Designing a minibinder against a Chroococcales helix-turn-helix protein

The target was a helix-turn-helix domain-containing protein from Chroococcales.

Target sequence: MPKSLTTSEPNILRPEDFDPPLKRKEPSLPGYWTLKEIATELNISFRRVGYDITGYPQKNIEPSLKAFKVGPIFLVSDENALEYIKRYRERKKS

Starting binder sequence: SNEEEELEAIENLPPKFIKIIQIIIKLIENGKIEEADKFIEKAEEVLSDEQLEVLYEAAEKAVIKYLRKQ

All structures and effects on binding described here came from computation, not from experiment.

Engineered into the starting binder, K to R at position 38 and E to D at position 53 were predicted to preserve binding. Position 38, in helix 3, made no lasting target contact with either side chain. In helix 4, E53 had packed against target F46 and hydrogen bonded to its backbone, whereas the shorter D53 formed a salt bridge with target R47. One interaction may have offset the other. The starting binder remained the parent.

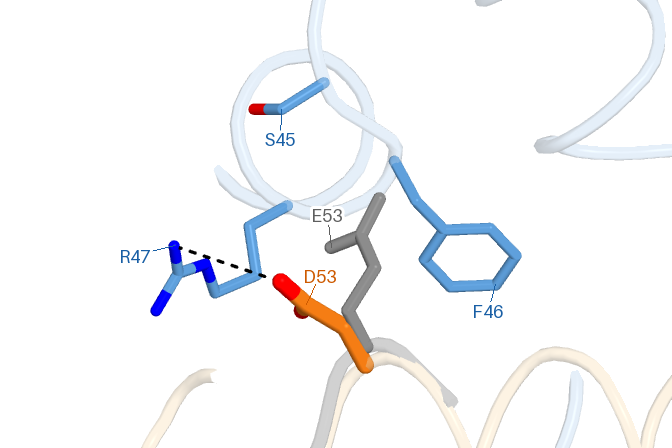
E to D at position 53 near target S45, F46 and R47, with the old side chain gray, the new one orange and target residues blue. In every panel, a dashed line is a polar contact in that particular model; only those that persist from model to model count as bonds in the text.

The mutant with I to V at position 28 and I to M at position 64 showed a large drop in predicted affinity. In helix 2, V28 lost a marginal contact with target P72. In helix 4, I64 had rested against target S28, L29 and T34, and M64 exchanged L29 for L75. The branched isoleucine may have fitted this patch better.

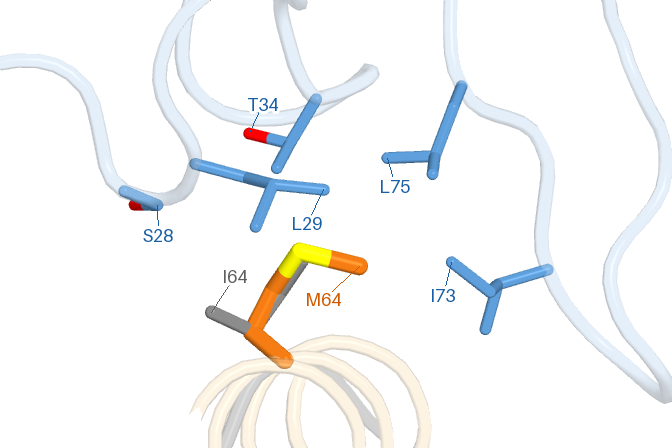
I to M at position 64, with target S28, L29, T34, I73 and L75.

Changing I to A at position 33 and E to Q at position 60 was expected to leave the binder far less able to bind. A33 only grazed target G71, where I33 had packed. E60 had hydrogen bonded to target T34 and to the backbone of L35 and K36. Q60 made none of these bonds, plausibly because a neutral amide is a poorer partner than a carboxylate for backbone NH groups.

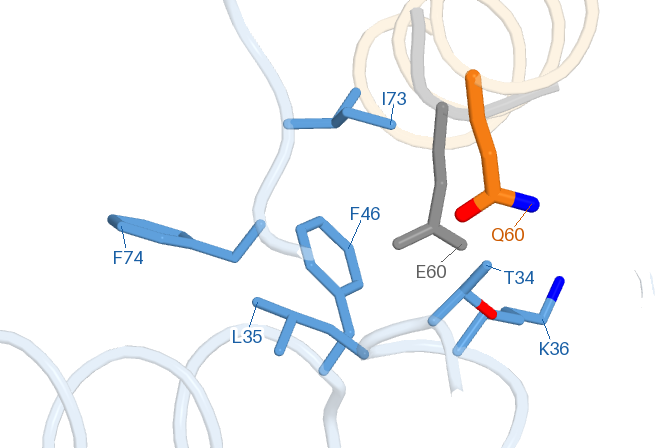
E to Q at position 60, with target T34, L35, K36, F46, I73 and F74.

With A to K at position 59 and I to L at position 64, the modelled binder held the target much more loosely. K59 reached target P72 and I73 and hydrogen bonded to the P72 backbone, but L64 retained only target L29. Binder D37 also lost its salt bridge with target K69. The new contacts apparently did not make up for the old.

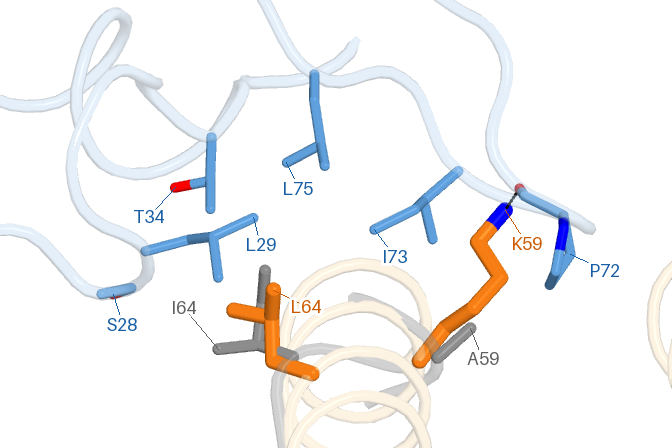
I to L at position 64 and A to K at position 59, with target S28, L29, T34, P72, I73 and L75.

Introduced into the parent, N to K at position 12 and E to Q at position 57 tightened predicted binding. Position 12, in helix 1, stayed clear of the target. Q57 still lay against target F46 but gave up the salt bridge with K36. Binder D49 also lost its salt bridge with target R47, and E60 its hydrogen bond to target T34, so the contacts did not explain the gain. This mutant became the parent.

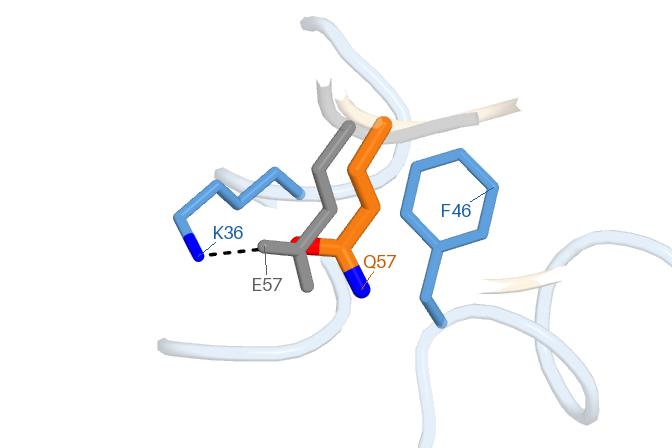
E to Q at position 57, with target K36 and F46.

The mutant with I to L at position 33 and D to L at position 49 showed a rise in predicted affinity. L33 brushed target V70, G71 and P72, where I33 had packed against G71. D49 had been only loosely touching target R47, whereas L49 made a backbone hydrogen bond to it. Leucine favors helices more than aspartate does and may have steadied this part of helix 4, although neither change was tested alone. Both were carried into the new parent.

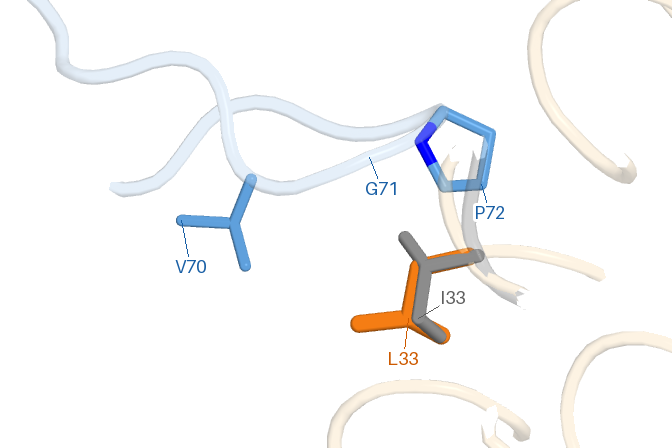
I to L at position 33, with target V70, G71 and P72.

Changing E to A at position 60 and R to Y at position 68 was expected to leave the binder much less able to bind. The mutant could not be placed reliably on the target. Alanine could not supply the hydrogen bonds from E60 to the backbone of target L35 and K36, and tyrosine may not have reproduced the one from R68 to the backbone of target S28.

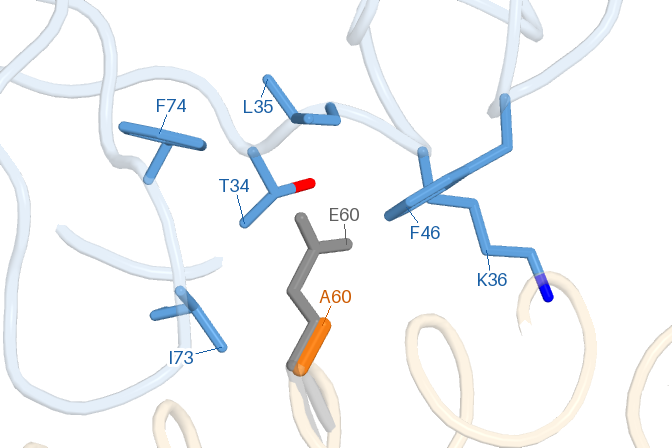
E to A at position 60, overlaid on the parent's pose, with target T34, L35, K36, F46, I73 and F74.

With L to E at position 49 and E to Q at position 60, modelled binding was far looser. E49 formed a salt bridge with target R47, but binder E53 lost its own bridge to that residue. Q60 again lay against target T34 and I73 without the backbone hydrogen bonds, which suggested that matching the size of glutamate was not enough.

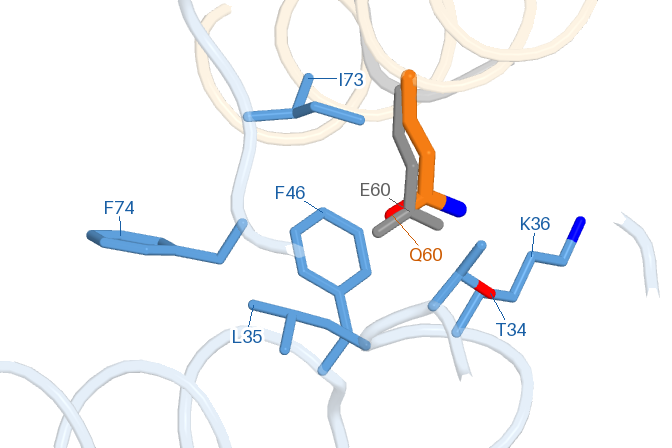
E to Q at position 60, with target T34, L35, K36, F46, I73 and F74.

Built into the parent, Y to H at position 56 and A to I at position 59 greatly loosened predicted binding. H56 met target F46 as tyrosine had, though with a smaller, more polar ring. I59 pressed against target P72, which alanine had only skimmed, and binder L49 lost its hydrogen bond to target R47. As with K59, added bulk may have disturbed the seating of helix 4.

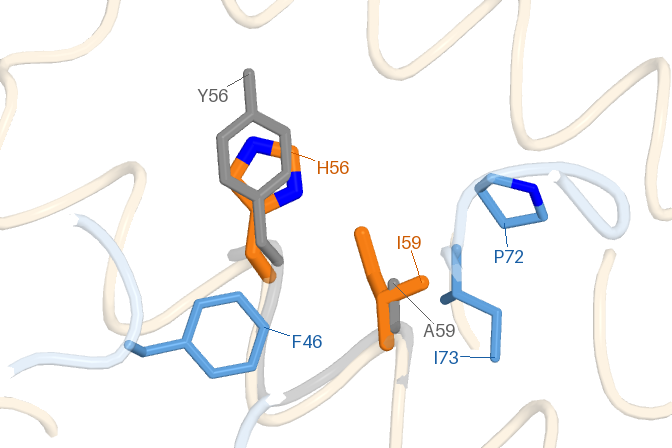
A to I at position 59 and Y to H at position 56, with target F46, P72 and I73.

The mutant with E to D at position 53 and I to N at position 64 fell steeply in predicted affinity. No dependable model of the complex emerged. Because D53 had been tolerated in the starting binder, the likelier cause was the small, polar N64, in place of an isoleucine that had covered target S28, L29 and T34.

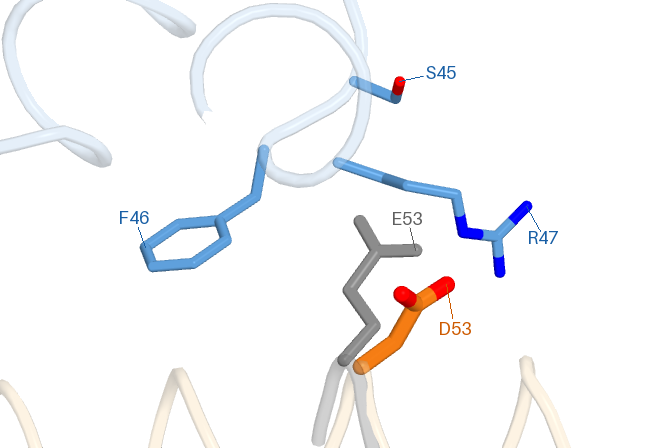
E to D at position 53, overlaid on the parent's pose, with target S45, F46 and R47.

Changing L to Y at position 49 and E to Y at position 60 was expected to leave a far weaker binder. Y49 lay against target R47 without the backbone hydrogen bond. Y60 bonded to the backbone of target F74 instead of L35 and K36. Those two residues lie near the start of a helix, where exposed NH groups generally favor a negative charge that tyrosine lacks.

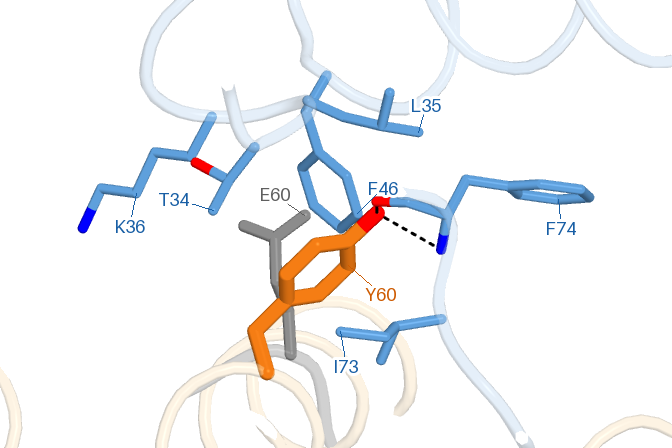
E to Y at position 60, with target T34, L35, K36, F46, I73 and F74.

With E to L at both positions 53 and 60, the binder was predicted to hold the target much more loosely. Its placement was uncertain. Leucine side chains could replace neither the bonds from E53 to target F46 and R47 nor those from E60 to the target backbone, and might have covered polar groups while leaving them unpaired.

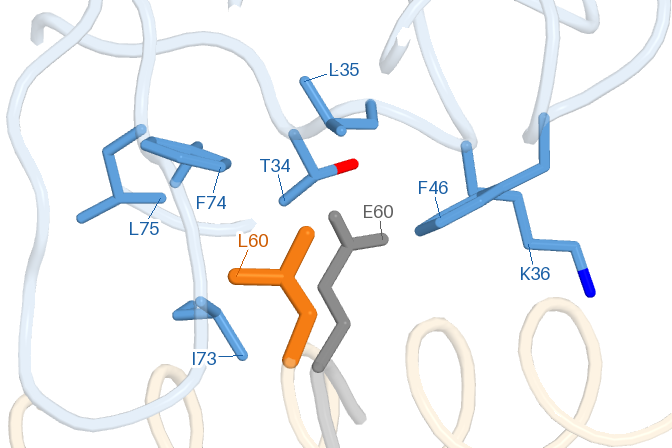
E to L at position 60, overlaid on the parent's pose, with target T34, L35, K36, F46, I73, F74 and L75.

Engineered into the parent, E to K at position 60 and L to V at position 67 sharply weakened predicted binding. The binding mode was unresolved. Lysine reversed the charge facing the backbone of target L35 and K36, while valine may have been too short to reach target L29 as L67 had.

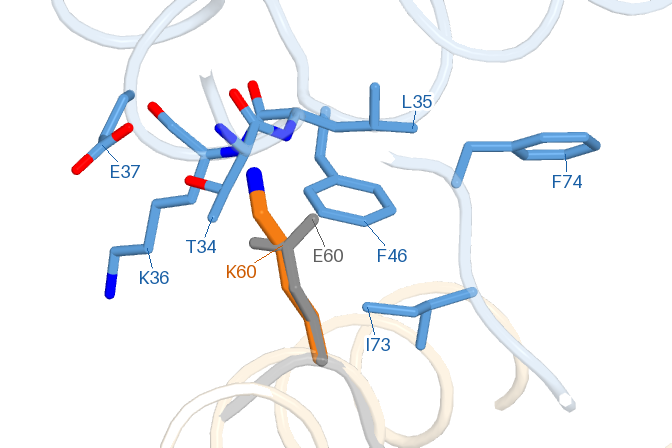
E to K at position 60, overlaid on the parent's pose, with target T34, L35, K36, E37, F46, I73 and F74.

The mutant with L to Y at position 33 and E to R at position 53 showed a large loss of predicted affinity. It could not be positioned with confidence. R53 probably turned the attraction to target R47 into repulsion, and Y33 brought a bulky ring to the target turn around G71, which leucine had touched only lightly.

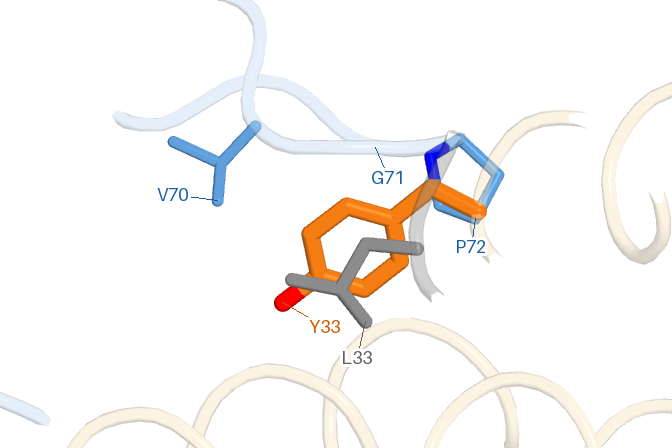
L to Y at position 33, with target V70, G71 and P72.

Changing L to M at position 33 and I to V at position 40 was expected to leave the binder about as able to bind. M33 skimmed target G71 and P72, and V40 kept the contact that I40 had made with P72. Nearby, binder A36 gained contact with P72 as V63 lost it. This face of helix 3 seemed to accept modest aliphatic exchanges. The parent was retained.

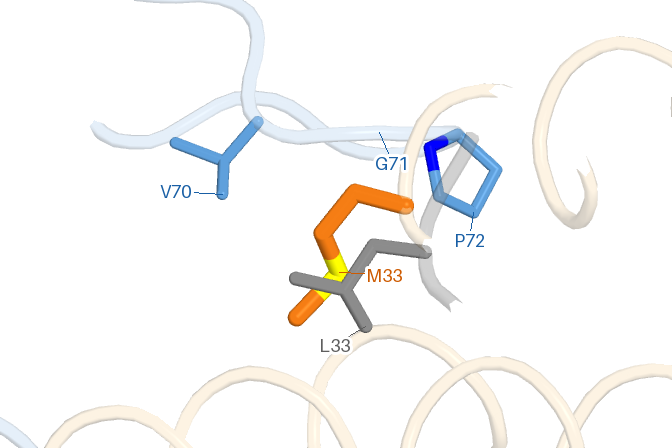
L to M at position 33, with target V70, G71 and P72.

With L to Y at position 33 and L to I at position 67, modelled binding was much looser. Y33 packed more fully against target G71 and P72, but binder D37 lost contact with G71, and L49 lost its hydrogen bond to target R47. I67 still met target L29. The ring may have crowded the turn, although a cost from the reshaped side chain at 67 could not be excluded.

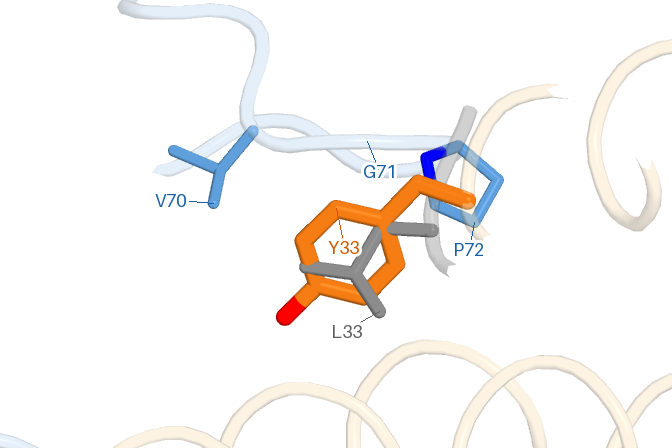
L to Y at position 33, with target V70, G71 and P72.

Introduced into the parent, D to Q at position 37 and E to L at position 60 severely loosened predicted binding. No trustworthy arrangement of the two chains was found. The changes removed the charge that paired with target K69 and the carboxylate that bonded to the backbone of target L35 and K36, so either could have been responsible.

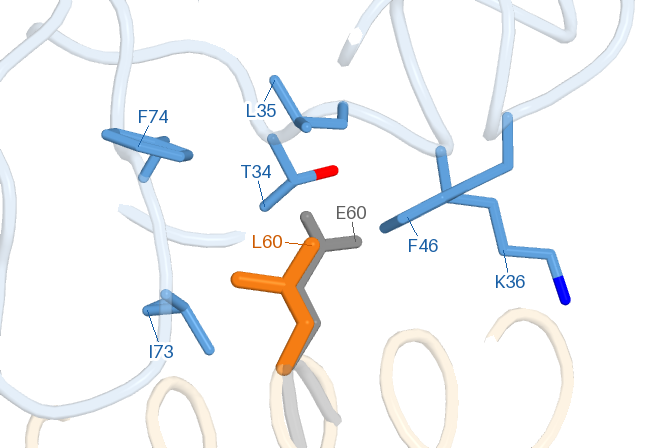
E to L at position 60, overlaid on the parent's pose, with target T34, L35, K36, F46, I73 and F74.

The mutant with Q to I at position 57 and R to K at position 68 was essentially level with the parent in predicted affinity. I57 kept the contact with target F46 and added K36. K68 preserved the hydrogen bond to the backbone of target S28 and also met L29. Binder L49 lost its hydrogen bond to target R47, so gains and losses may have balanced. The parent was kept.

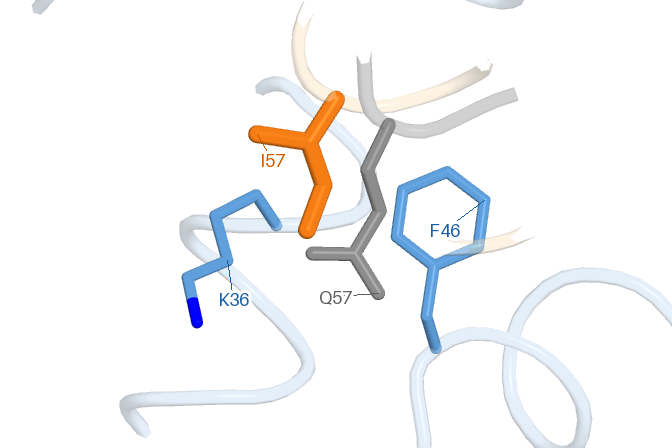
Q to I at position 57, with target K36 and F46.

Changing A to H at position 36 and D to L at position 37 was expected to leave the binder far less able to bind. The complex could not be modelled reliably. Histidine may have been too large where alanine had just reached target P72, and leucine could not replace the salt bridge from D37 to target K69.

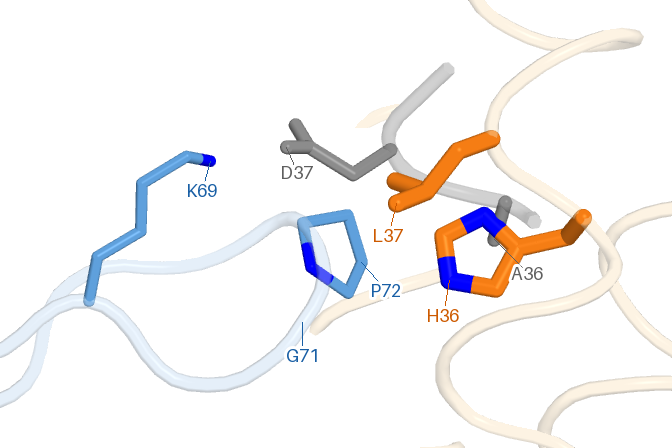
D to L at position 37 and A to H at position 36, with target K69, G71 and P72.

The best design overall carried N to K at position 12, I to L at position 33, D to L at position 49 and E to Q at position 57. Its interface was modelled with confidence, and it was predicted to bind far better than the starting binder.

Final binder sequence: SNEEEELEAIEKLPPKFIKIIQIIIKLIENGKLEEADKFIEKAEEVLSLEQLEVLYQAAEKAVIKYLRKQ

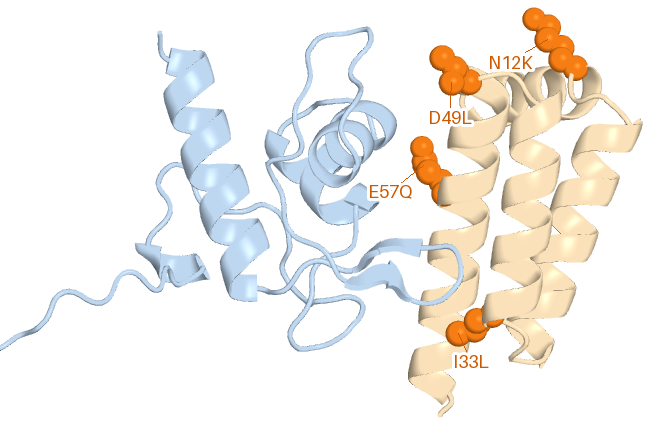
The final complex, with the target pale blue, the binder pale orange and side chains that differ from the start as orange spheres.

The predictions favored a binder that laid helix 4 across the target and supported it with helix 3. The clearest preference was for glutamate at position 60, bonded to the backbone of target L35 and K36. Every mutant that replaced it fared far worse, although each carried a second change. Acidic residues were also favored at position 37, opposite target K69, and at position 53, beside target F46 and R47.

Around these polar anchors, the models favored Y56 against target F46, I64 against target S28, L29 and T34, and L67 against target L29. Aliphatic side chains at 40 and 63 covered the region of target P72 and I73, and arginine or lysine at 68 bonded to the target S28 backbone. Leucine at 49 and an uncharged residue at 57 served without salt bridges. The changes to avoid, judging from paired substitutions, were loss of the acidic anchors, replacement of I64, β-branched residues at 67, and added bulk at 33, 36 or 59 against the target turn at G71 and P72.